User: The target is peptide methionine sulfoxide reductase from Alphaproteobacteria.

Target sequence: MSVKSPTAFEEALAQLNDGHQEGDFNGRRWGATVHRSKDGRRVWLLAEQLGGREIVSFNLYRTNDSGSVLMPCEMSSEKVVEFVLHFRPDA

Starting nanobody, numbered sequentially along the chain: AVQLQASGGGFVQPGGSLRLSCAASGFTFSDYFMGWFRQAPGKEREFVSAIEISEGTAYYADSVKGRFTISRDNSKNTVYLQMNSLRAEDTATYYCAAQPLSGPGGPRPRLYWGQGTQVTVSS

Predicted structure:
Amino acid sequence: MSVKSPTAFEEALAQLNDGHQEGDFNGRRWGATVHRSKDGRRVWLLAEQLGGREIVSFNLYRTNDSGSVLMPCEMSSEKVVEFVLHFRPDA
Amino acid sequence: AVQLQASGGGFVQPGGSLRLSCAASGFTFSDYFMGWFRQAPGKEREFVSAIEISEGTAYYADSVKGRFTISRDNSKNTVYLQMNSLRAEDTATYYCAAQPLSGPGGPRPRLYWGQGTQVTVSS
């Protein structure tokens, strides 16, 4: 019988606190806002490159039995995953 | 078609206040984030504030915490940004934006933008 384990993406996302945070991604300053719904089923992230034009944004919908569905806004899933894995919020 | 109409900008002295409004049409308000970005002349756009419509949870950039308050009126499909203790560095064009909160089977999330409204803080 298998035990469901979180992915590296979900572990990294869990380290980001709700609220607005600034930090570094790919050598640039970024701001990121994270919201988790009260029922625990939805995570929203909106990040912007400070002083630039890039945005990373997505919804993550958690299911009871099958994990998560990642729904990027207007960028690829790969970009979203790369951001979450490598964004370094300030201490 | 989804449309966001921002209004309420103007000229104000430092220390003054303004209230921005963003009215939404073409969608139901219950499942969206809405918020504000701003862009000063010669600078890139930056996040100001956002609110989750159904739960009412609000978020702020550090530069505006304690001075700006975002709120919603779901009966009018409108969000507001109350800006107090305005400073010269708050001078910018303010843009309203919205993004659906979607799960499986829901609409694909996308970021919708409104027209800007100008805020000028000067002596």
């Amino acid at each position: 019988m298998s035990v469901k384990s979180p992915t590296a993406f979900e572990e990294a996302l869990a380290q980001l606190n709700d609220g607005h945070q600034e930090g570094d991604f790919n050598g640039r300053r970024w701001g990121a806002t994270v919201h988790r719904s009260k029922d625990g089923r939805r995570v929203w992230l909106l990040a912007e490159q400070l002083g630039g034009r890039e945005i990373v944004s997505f919804n993550l919908y958690r299911t009871n039995d099958s994990g998560s569905v990642l729904m990027p806004c207007e960028m690829s899933s790969e970009k979203v995953v790369e951001f979450v894995l490598h964004f370094r919020p300030d201490a | 078609a989804v449309q966001l109409q921002a209004s309420g900008g103007g000229f104000v002295q430092p220390g003054g206040s303004l209230r921005l409004s963003c009215a939404a049409s073409g969608f139901t308000f219950s499942d969206y984030f809405m918020g504000w970005f701003r862009q000063a002349p010669g600078k890139e756009r930056e996040f100001v504030s956002a609110i989750e419509i159904s739960e009412g949870t609000a978020y702020y950039a550090d530069s505006v915490k304690g001075r700006f308050t975002i709120s919603r009126d779901n009966s009018k499909n409108t969000v507001y940004l109350q800006m107090n203790s305005l400073r010269a560095e708050d001078t910018a064009t303010y843009y309203c934006a919205a993004q659906p909160l979607s799960g499986p089977g829901g609409p694909r999330p996308r970021l919708y933008w409104g027209q800007g409204t100008q805020v000028t803080v000067s002596s």

All structures and binding effects here are computed and would need experiments to confirm them.

Binder G103, in CDR3, only grazes target Y61 and M71. My budget covers only mutants that improve binding. Does G103R qualify?

Advisor: It doesn't; predicted binding is flat. Arginine merely brushes target Y61, so its extra length apparently finds little to hold.

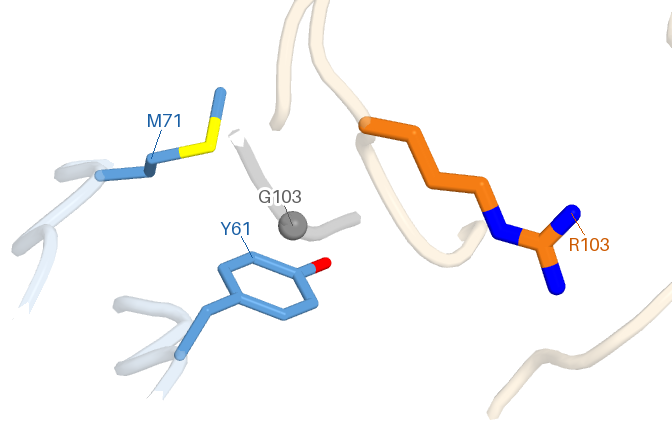
G103R beside target Y61 and M71, with the old side chain gray, the new orange and target residues blue. Each close-up shows one of several predicted models, with close polar atoms joined by dashes; the text goes by what most predictions agree on, which may be fewer bonds.

User: In CDR3, L101 rests against target W44. Should L101K be considered a gain-of-binding mutant?

Advisor: No, it is predicted to be neutral. Lysine leaves W44 for target R42, and its backbone hydrogen-bonds to target Y61. Repulsion between the two positive side chains may offset that bond.

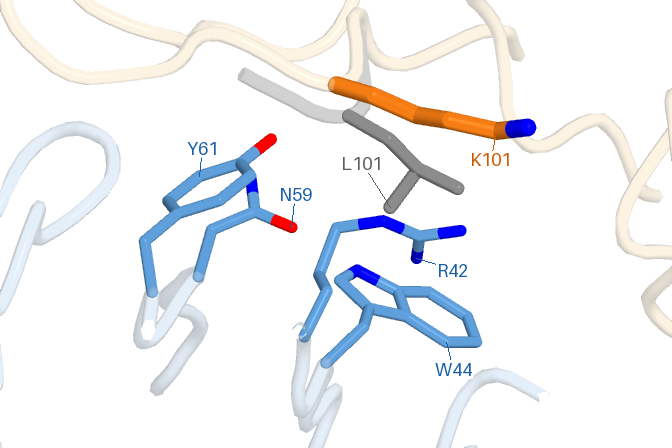
L101K with target R42, W44, N59 and Y61.

User: CDR2's Y59 lies against target G19, T33 and H35, hydrogen-bonding to H35, while binder L101 touches target W44. Say we engineer Y59T+L101I. Gain, loss or no real change?

Advisor: A large predicted loss, with no reliable binding pose. Threonine probably cannot cover the surface that tyrosine spans, but neither edit can be blamed individually.

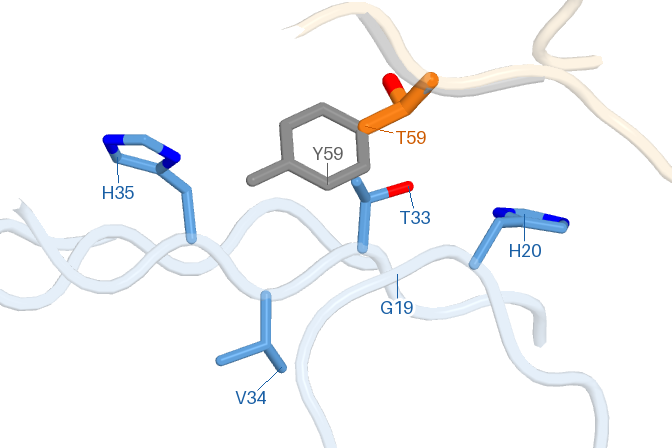
Y59T laid onto the baseline pose, near target G19, T33 and H35.

User: CDR3's P104 sits against target Y61 and V69. Does P104W earn a place in my budget?

Advisor: It doesn't; predicted binding falls sharply, and the binder's placement is uncertain. The loop may need proline's compact shape or backbone rigidity.

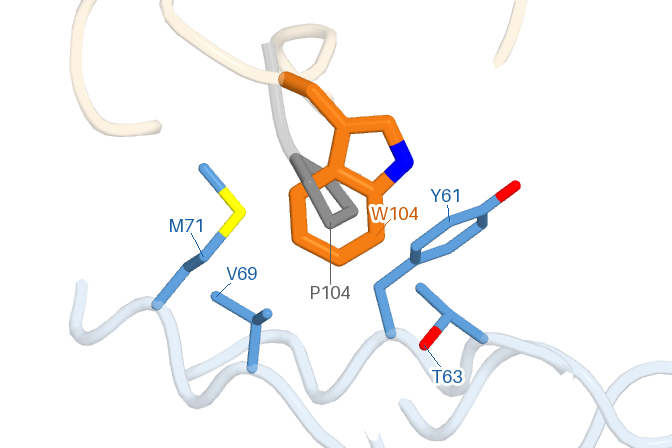
P104W with target Y61, T63, V69 and M71.

User: In CDR3, P100's backbone hydrogen-bonds to target N59, and P104 touches target Y61 and V69. Does P100D+P104R gain binding?

Advisor: No, it is predicted to lose heavily, with no dependable pose. Replacing both prolines with charged residues could loosen the loop, though their separate effects are unknown.

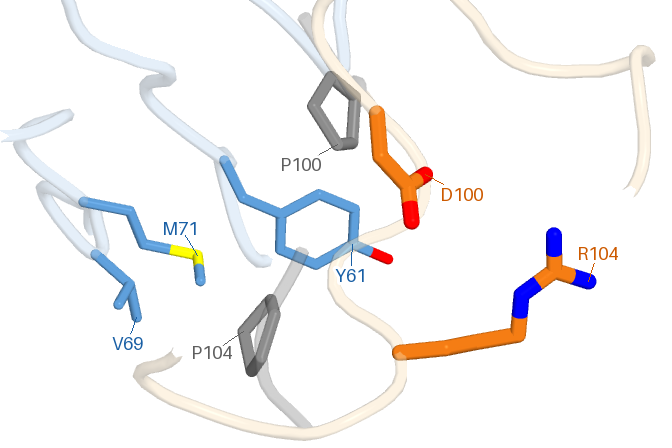
P100D+P104R laid onto the baseline pose, near target Y61, V69 and M71.

User: CDR3's R108 hydrogen-bonds to the backbone of target C73. Suppose we make R108W. Gain, loss or little change?

Advisor: A predicted loss. The new contacts are uncertain, but flexible arginine plausibly reaches that backbone more easily than a bulky ring does.

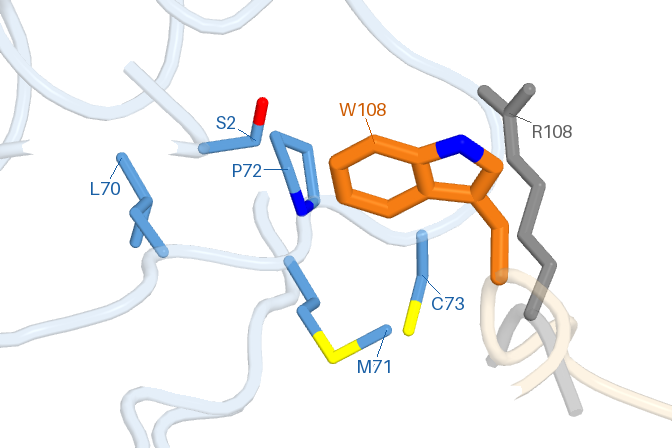
R108W with target M71, P72 and C73.

User: CDR2's E55 touches target S37 and K38 and hydrogen-bonds to target H35 and the K38 backbone. Is E55V worth funding?

Advisor: No; computed binding drops steeply, and no convincing pose emerges. Valine's short, nonpolar side chain cannot form those bonds and probably suits this polar patch poorly.

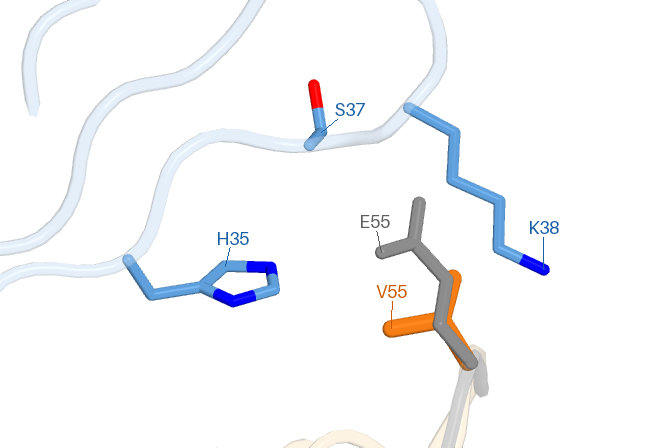
E55V laid onto the baseline pose, near target H35, S37 and K38.

User: CDR3's L111 lightly brushes target I55 and C73. Does L111N count as a binding gain?

Advisor: No, modelled binding weakens, and the pose is unresolved. Such light contacts don't clearly explain this, though polar asparagine may be unwelcome among hydrophobic neighbors.

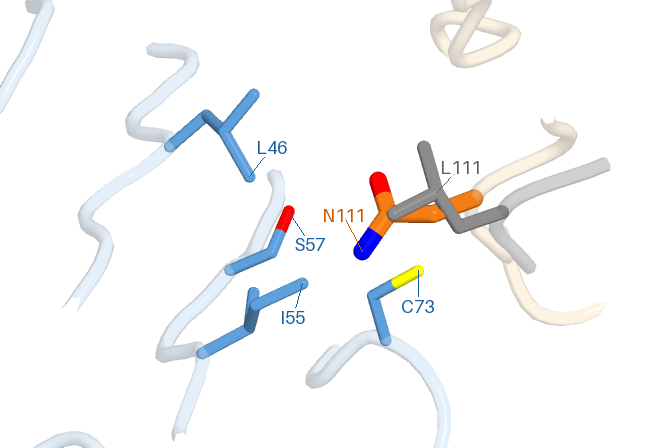
L111N with target L46, I55, S57 and C73.

User: CDR2's E52 leans on target H35. Say we introduce E52D. Gain, loss or neither?

Advisor: A predicted gain, so E52D enters the baseline. Aspartate still touches H35 and now hydrogen-bonds to it, suggesting that the shorter side chain positions its carboxylate better. Binder Q99 loses its bond to target S57.

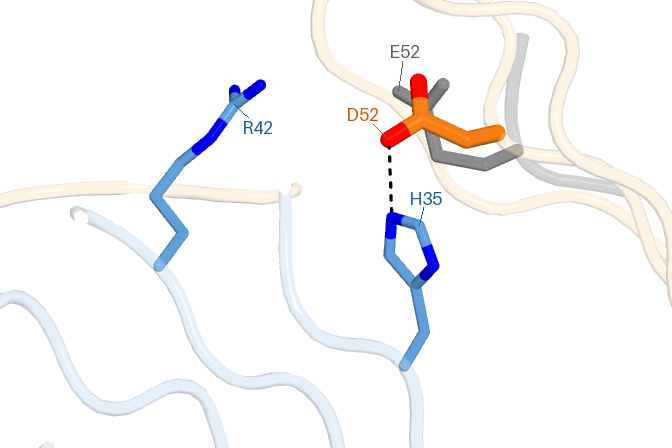
E52D with target H35 and R42.

User: CDR1's F33 contacts target H35 and W44, and binder P104 meets target Y61 and V69. Does F33I+P104W qualify for my budget?

Advisor: It doesn't; predicted binding is far weaker, with no trustworthy pose. P104W is the likelier cause, given its effect alone.

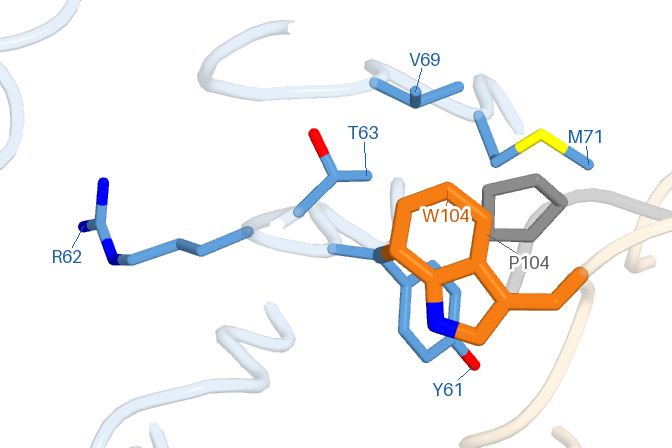
P104W from F33I+P104W, with target Y61, V69 and M71.

User: With binder F33 against target H35 and W44, is F33V a gain-of-binding mutant?

Advisor: No, it is predicted to lose binding against this baseline. Valine keeps W44 but misses H35, while binder S102 and L111 lose target M71 and L46, respectively. That lost packing may outweigh new polar contacts, including a salt bridge from binder D52 to target R42.

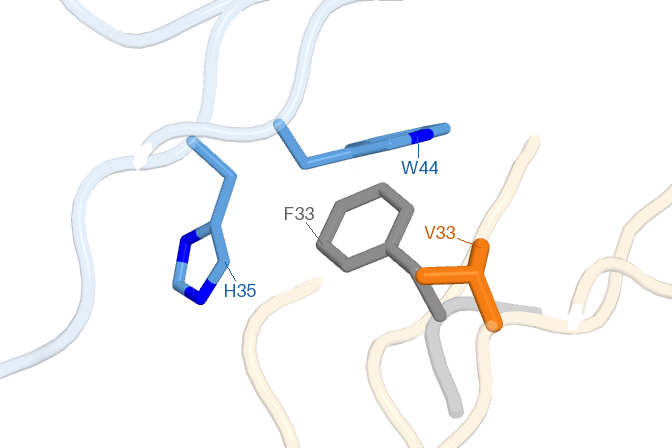
F33V with target H35 and W44.

User: Binder F33 touches target H35 and W44, and binder D52 hydrogen-bonds to that histidine. If we build F33W+D52E, does binding rise, fall or hold?

Advisor: It is predicted to hold. Tryptophan lies against target W44 and L46, while glutamate touches target H35 and W44 and forms a salt bridge with target R42. These contacts may compensate for losing aspartate's hydrogen bond.

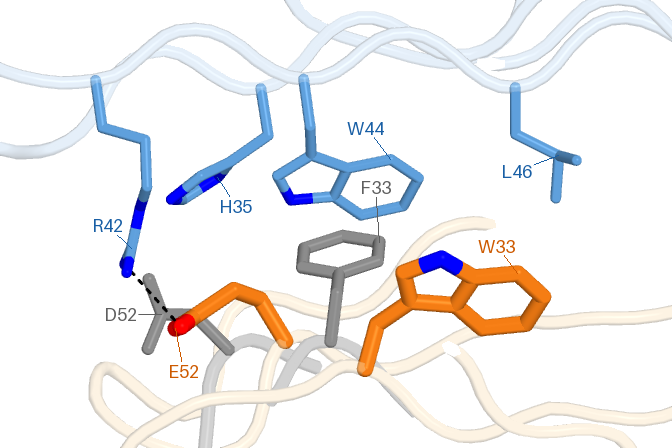
F33W+D52E with target H35, R42, W44 and L46.

User: CDR3's Q99 touches target W44 and C73 and hydrogen-bonds to target N59. Should I spend on Q99V?

Advisor: No; expected binding is flat. Valine retains only W44, suggesting that glutamine's other contacts add little net benefit.

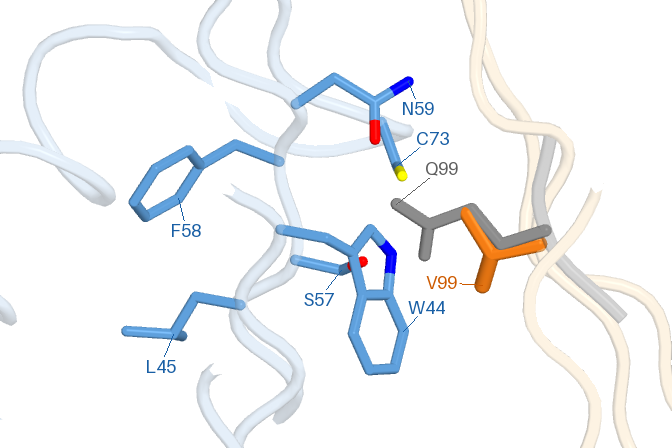
Q99V with target W44, N59 and C73.

User: Returning to binder F33, against target H35 and W44, is F33I alone a gain?

Advisor: No, it is neutral in the predictions. Isoleucine keeps both contacts, so an aromatic ring seems unnecessary. Framework contacts also shift, with binder E44 gaining a salt bridge to target R53.

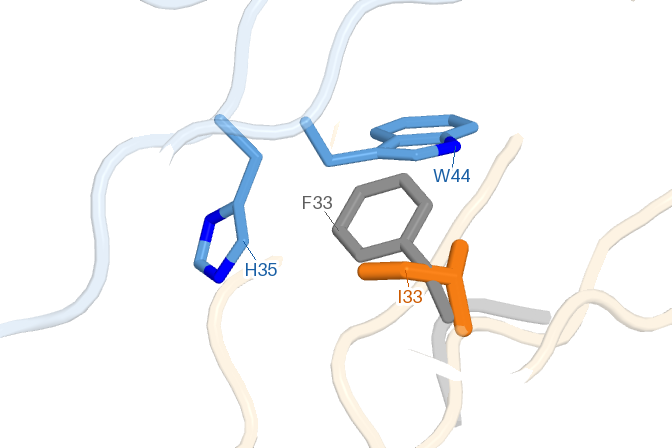
F33I with target H35 and W44.

User: In CDR3, Q99 contacts target W44, N59 and C73, and S102 rests on target M71. Say we engineer Q99K+S102D. Gain, loss or no real change?

Advisor: A predicted gain, and both edits join E52D in the baseline. Lysine keeps C73 and hydrogen-bonds to target S57, N59 and the backbones of L45 and F58. Aspartate only skims target Y61. Lysine's network is the plausible driver, although no mutant isolates it. Meanwhile, binder F33 trades target H35 for L46, and binder D52 gains a hydrogen bond to target W44.

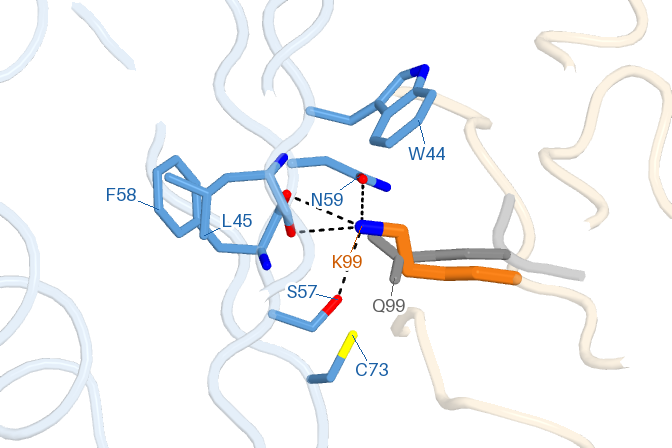
Q99K with target L45, S57, F58, N59 and C73.

User: Binder G103 grazes target Y61, while binder P104 sits against target Y61 and V69. Does G103W+P104M make the budget?

Advisor: It doesn't; modelled binding falls greatly. Tryptophan settles against Y61, but methionine finds no stable contact, and binder F33, D52 and L101 lose interactions. Removing proline may again be responsible, though tryptophan could contribute.

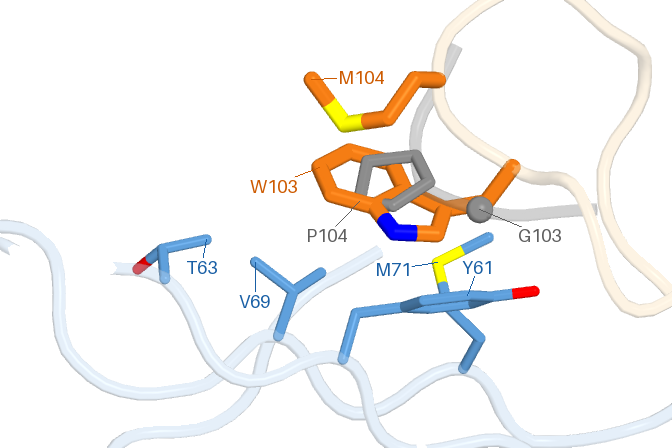
G103W+P104M with target Y61, T63, V69 and M71.

User: Binder F33 now lies against target W44 and L46. Should F33V be considered a gain on this baseline?

Advisor: Yes, a large predicted gain, and it is carried forward. Valine touches only W44, so the contacts don't explain the improvement. Shrinking this residue may cost less now that it has no contact with target H35 to lose. The same edit has opposite effects with and without Q99K+S102D.

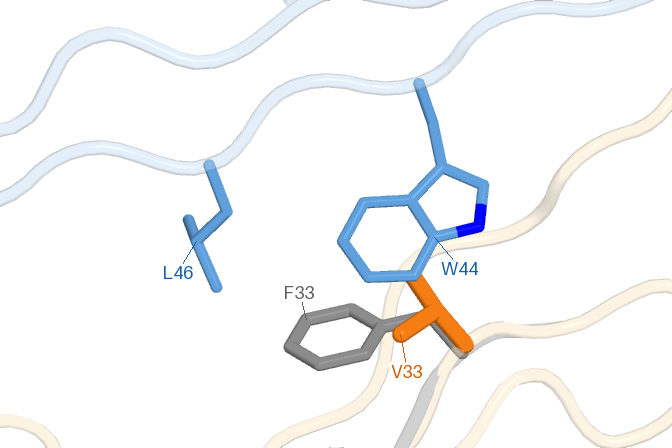
F33V with target W44 and L46.

User: CDR2's A50 scarcely reaches target W44. Suppose we add A50I. Gain, loss or neither?

Advisor: No real change is predicted. Isoleucine fits against target T33 and W44, but binder D52, S54 and E55 lose hydrogen bonds, perhaps cancelling the extra packing.

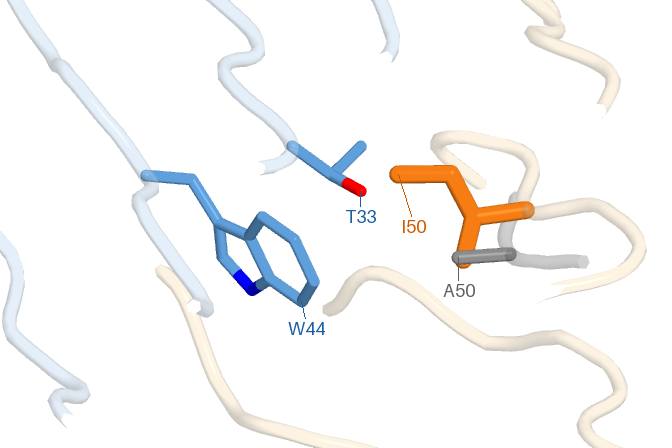
A50I with target T33 and W44.

User: Binder L101 touches target R42 and W44, and its backbone hydrogen-bonds to target Y61. Does L101Q merit funding?

Advisor: It doesn't; computed binding stays level. Glutamine replaces those contacts with a hydrogen bond to R42, and the backbone of binder G103 picks up Y61. The exchange appears roughly even.

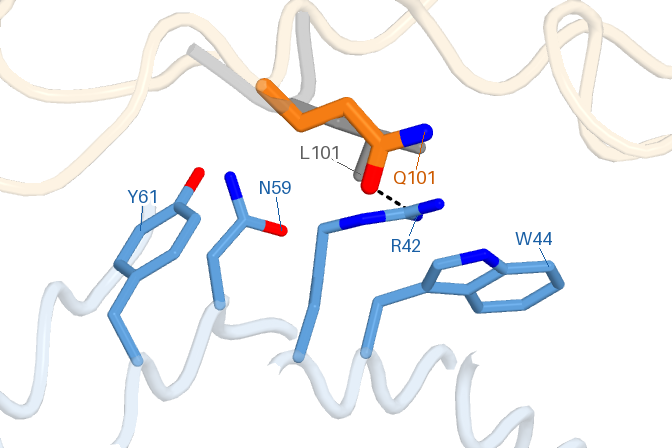
L101Q with target R42, W44, N59 and Y61.

User: Which design comes out best, and what does this target want from a binder?

Advisor: The best carries F33V+E52D+Q99K+S102D and is predicted to bind far better than the start, with a confidently modelled interface.

Final sequence: AVQLQASGGGFVQPGGSLRLSCAASGFTFSDYVMGWFRQAPGKEREFVSAIDISEGTAYYADSVKGRFTISRDNSKNTVYLQMNSLRAEDTATYYCAAKPLDGPGGPRPRLYWGQGTQVTVSS

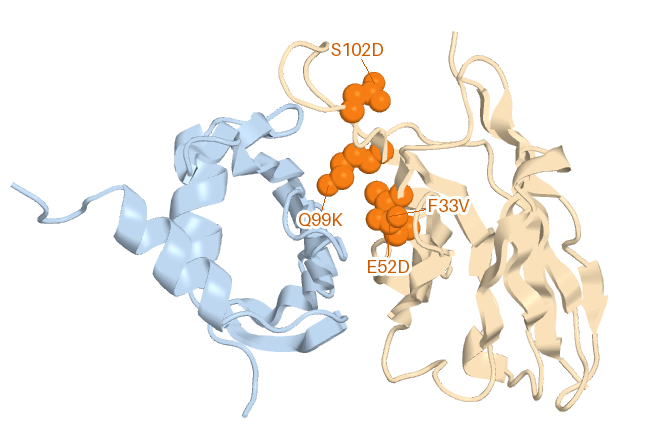
The whole final complex, with the target pale blue, the binder pale orange and the edited side chains as orange spheres.

In CDR2, the predictions favor hydrogen-bonding side chains around target H35: a short acid at binder position 52, which also reaches target R42 and W44, glutamate at 55 and probably tyrosine at 59.

In CDR3, they favor lysine at 99, bonding into the target's strands, together with aspartate at 102. With that pair present, small, hydrophobic valine is favored at binder position 33 against target W44. They also favor keeping binder P104 against target Y61 and V69, binder R108 on the backbone of target P72 and C73, and binder L111 beside target L46 and I55. Framework F37 and F47 add packing, and binder R110 pairs with target E74, but no edit tests them.

The predictions argue against replacing binder P104, putting valine at 55 or tryptophan at 108, or swapping L111 for polar asparagine. Extra bulk at 50, polar residues at 101 and arginine at 103 bring no expected benefit.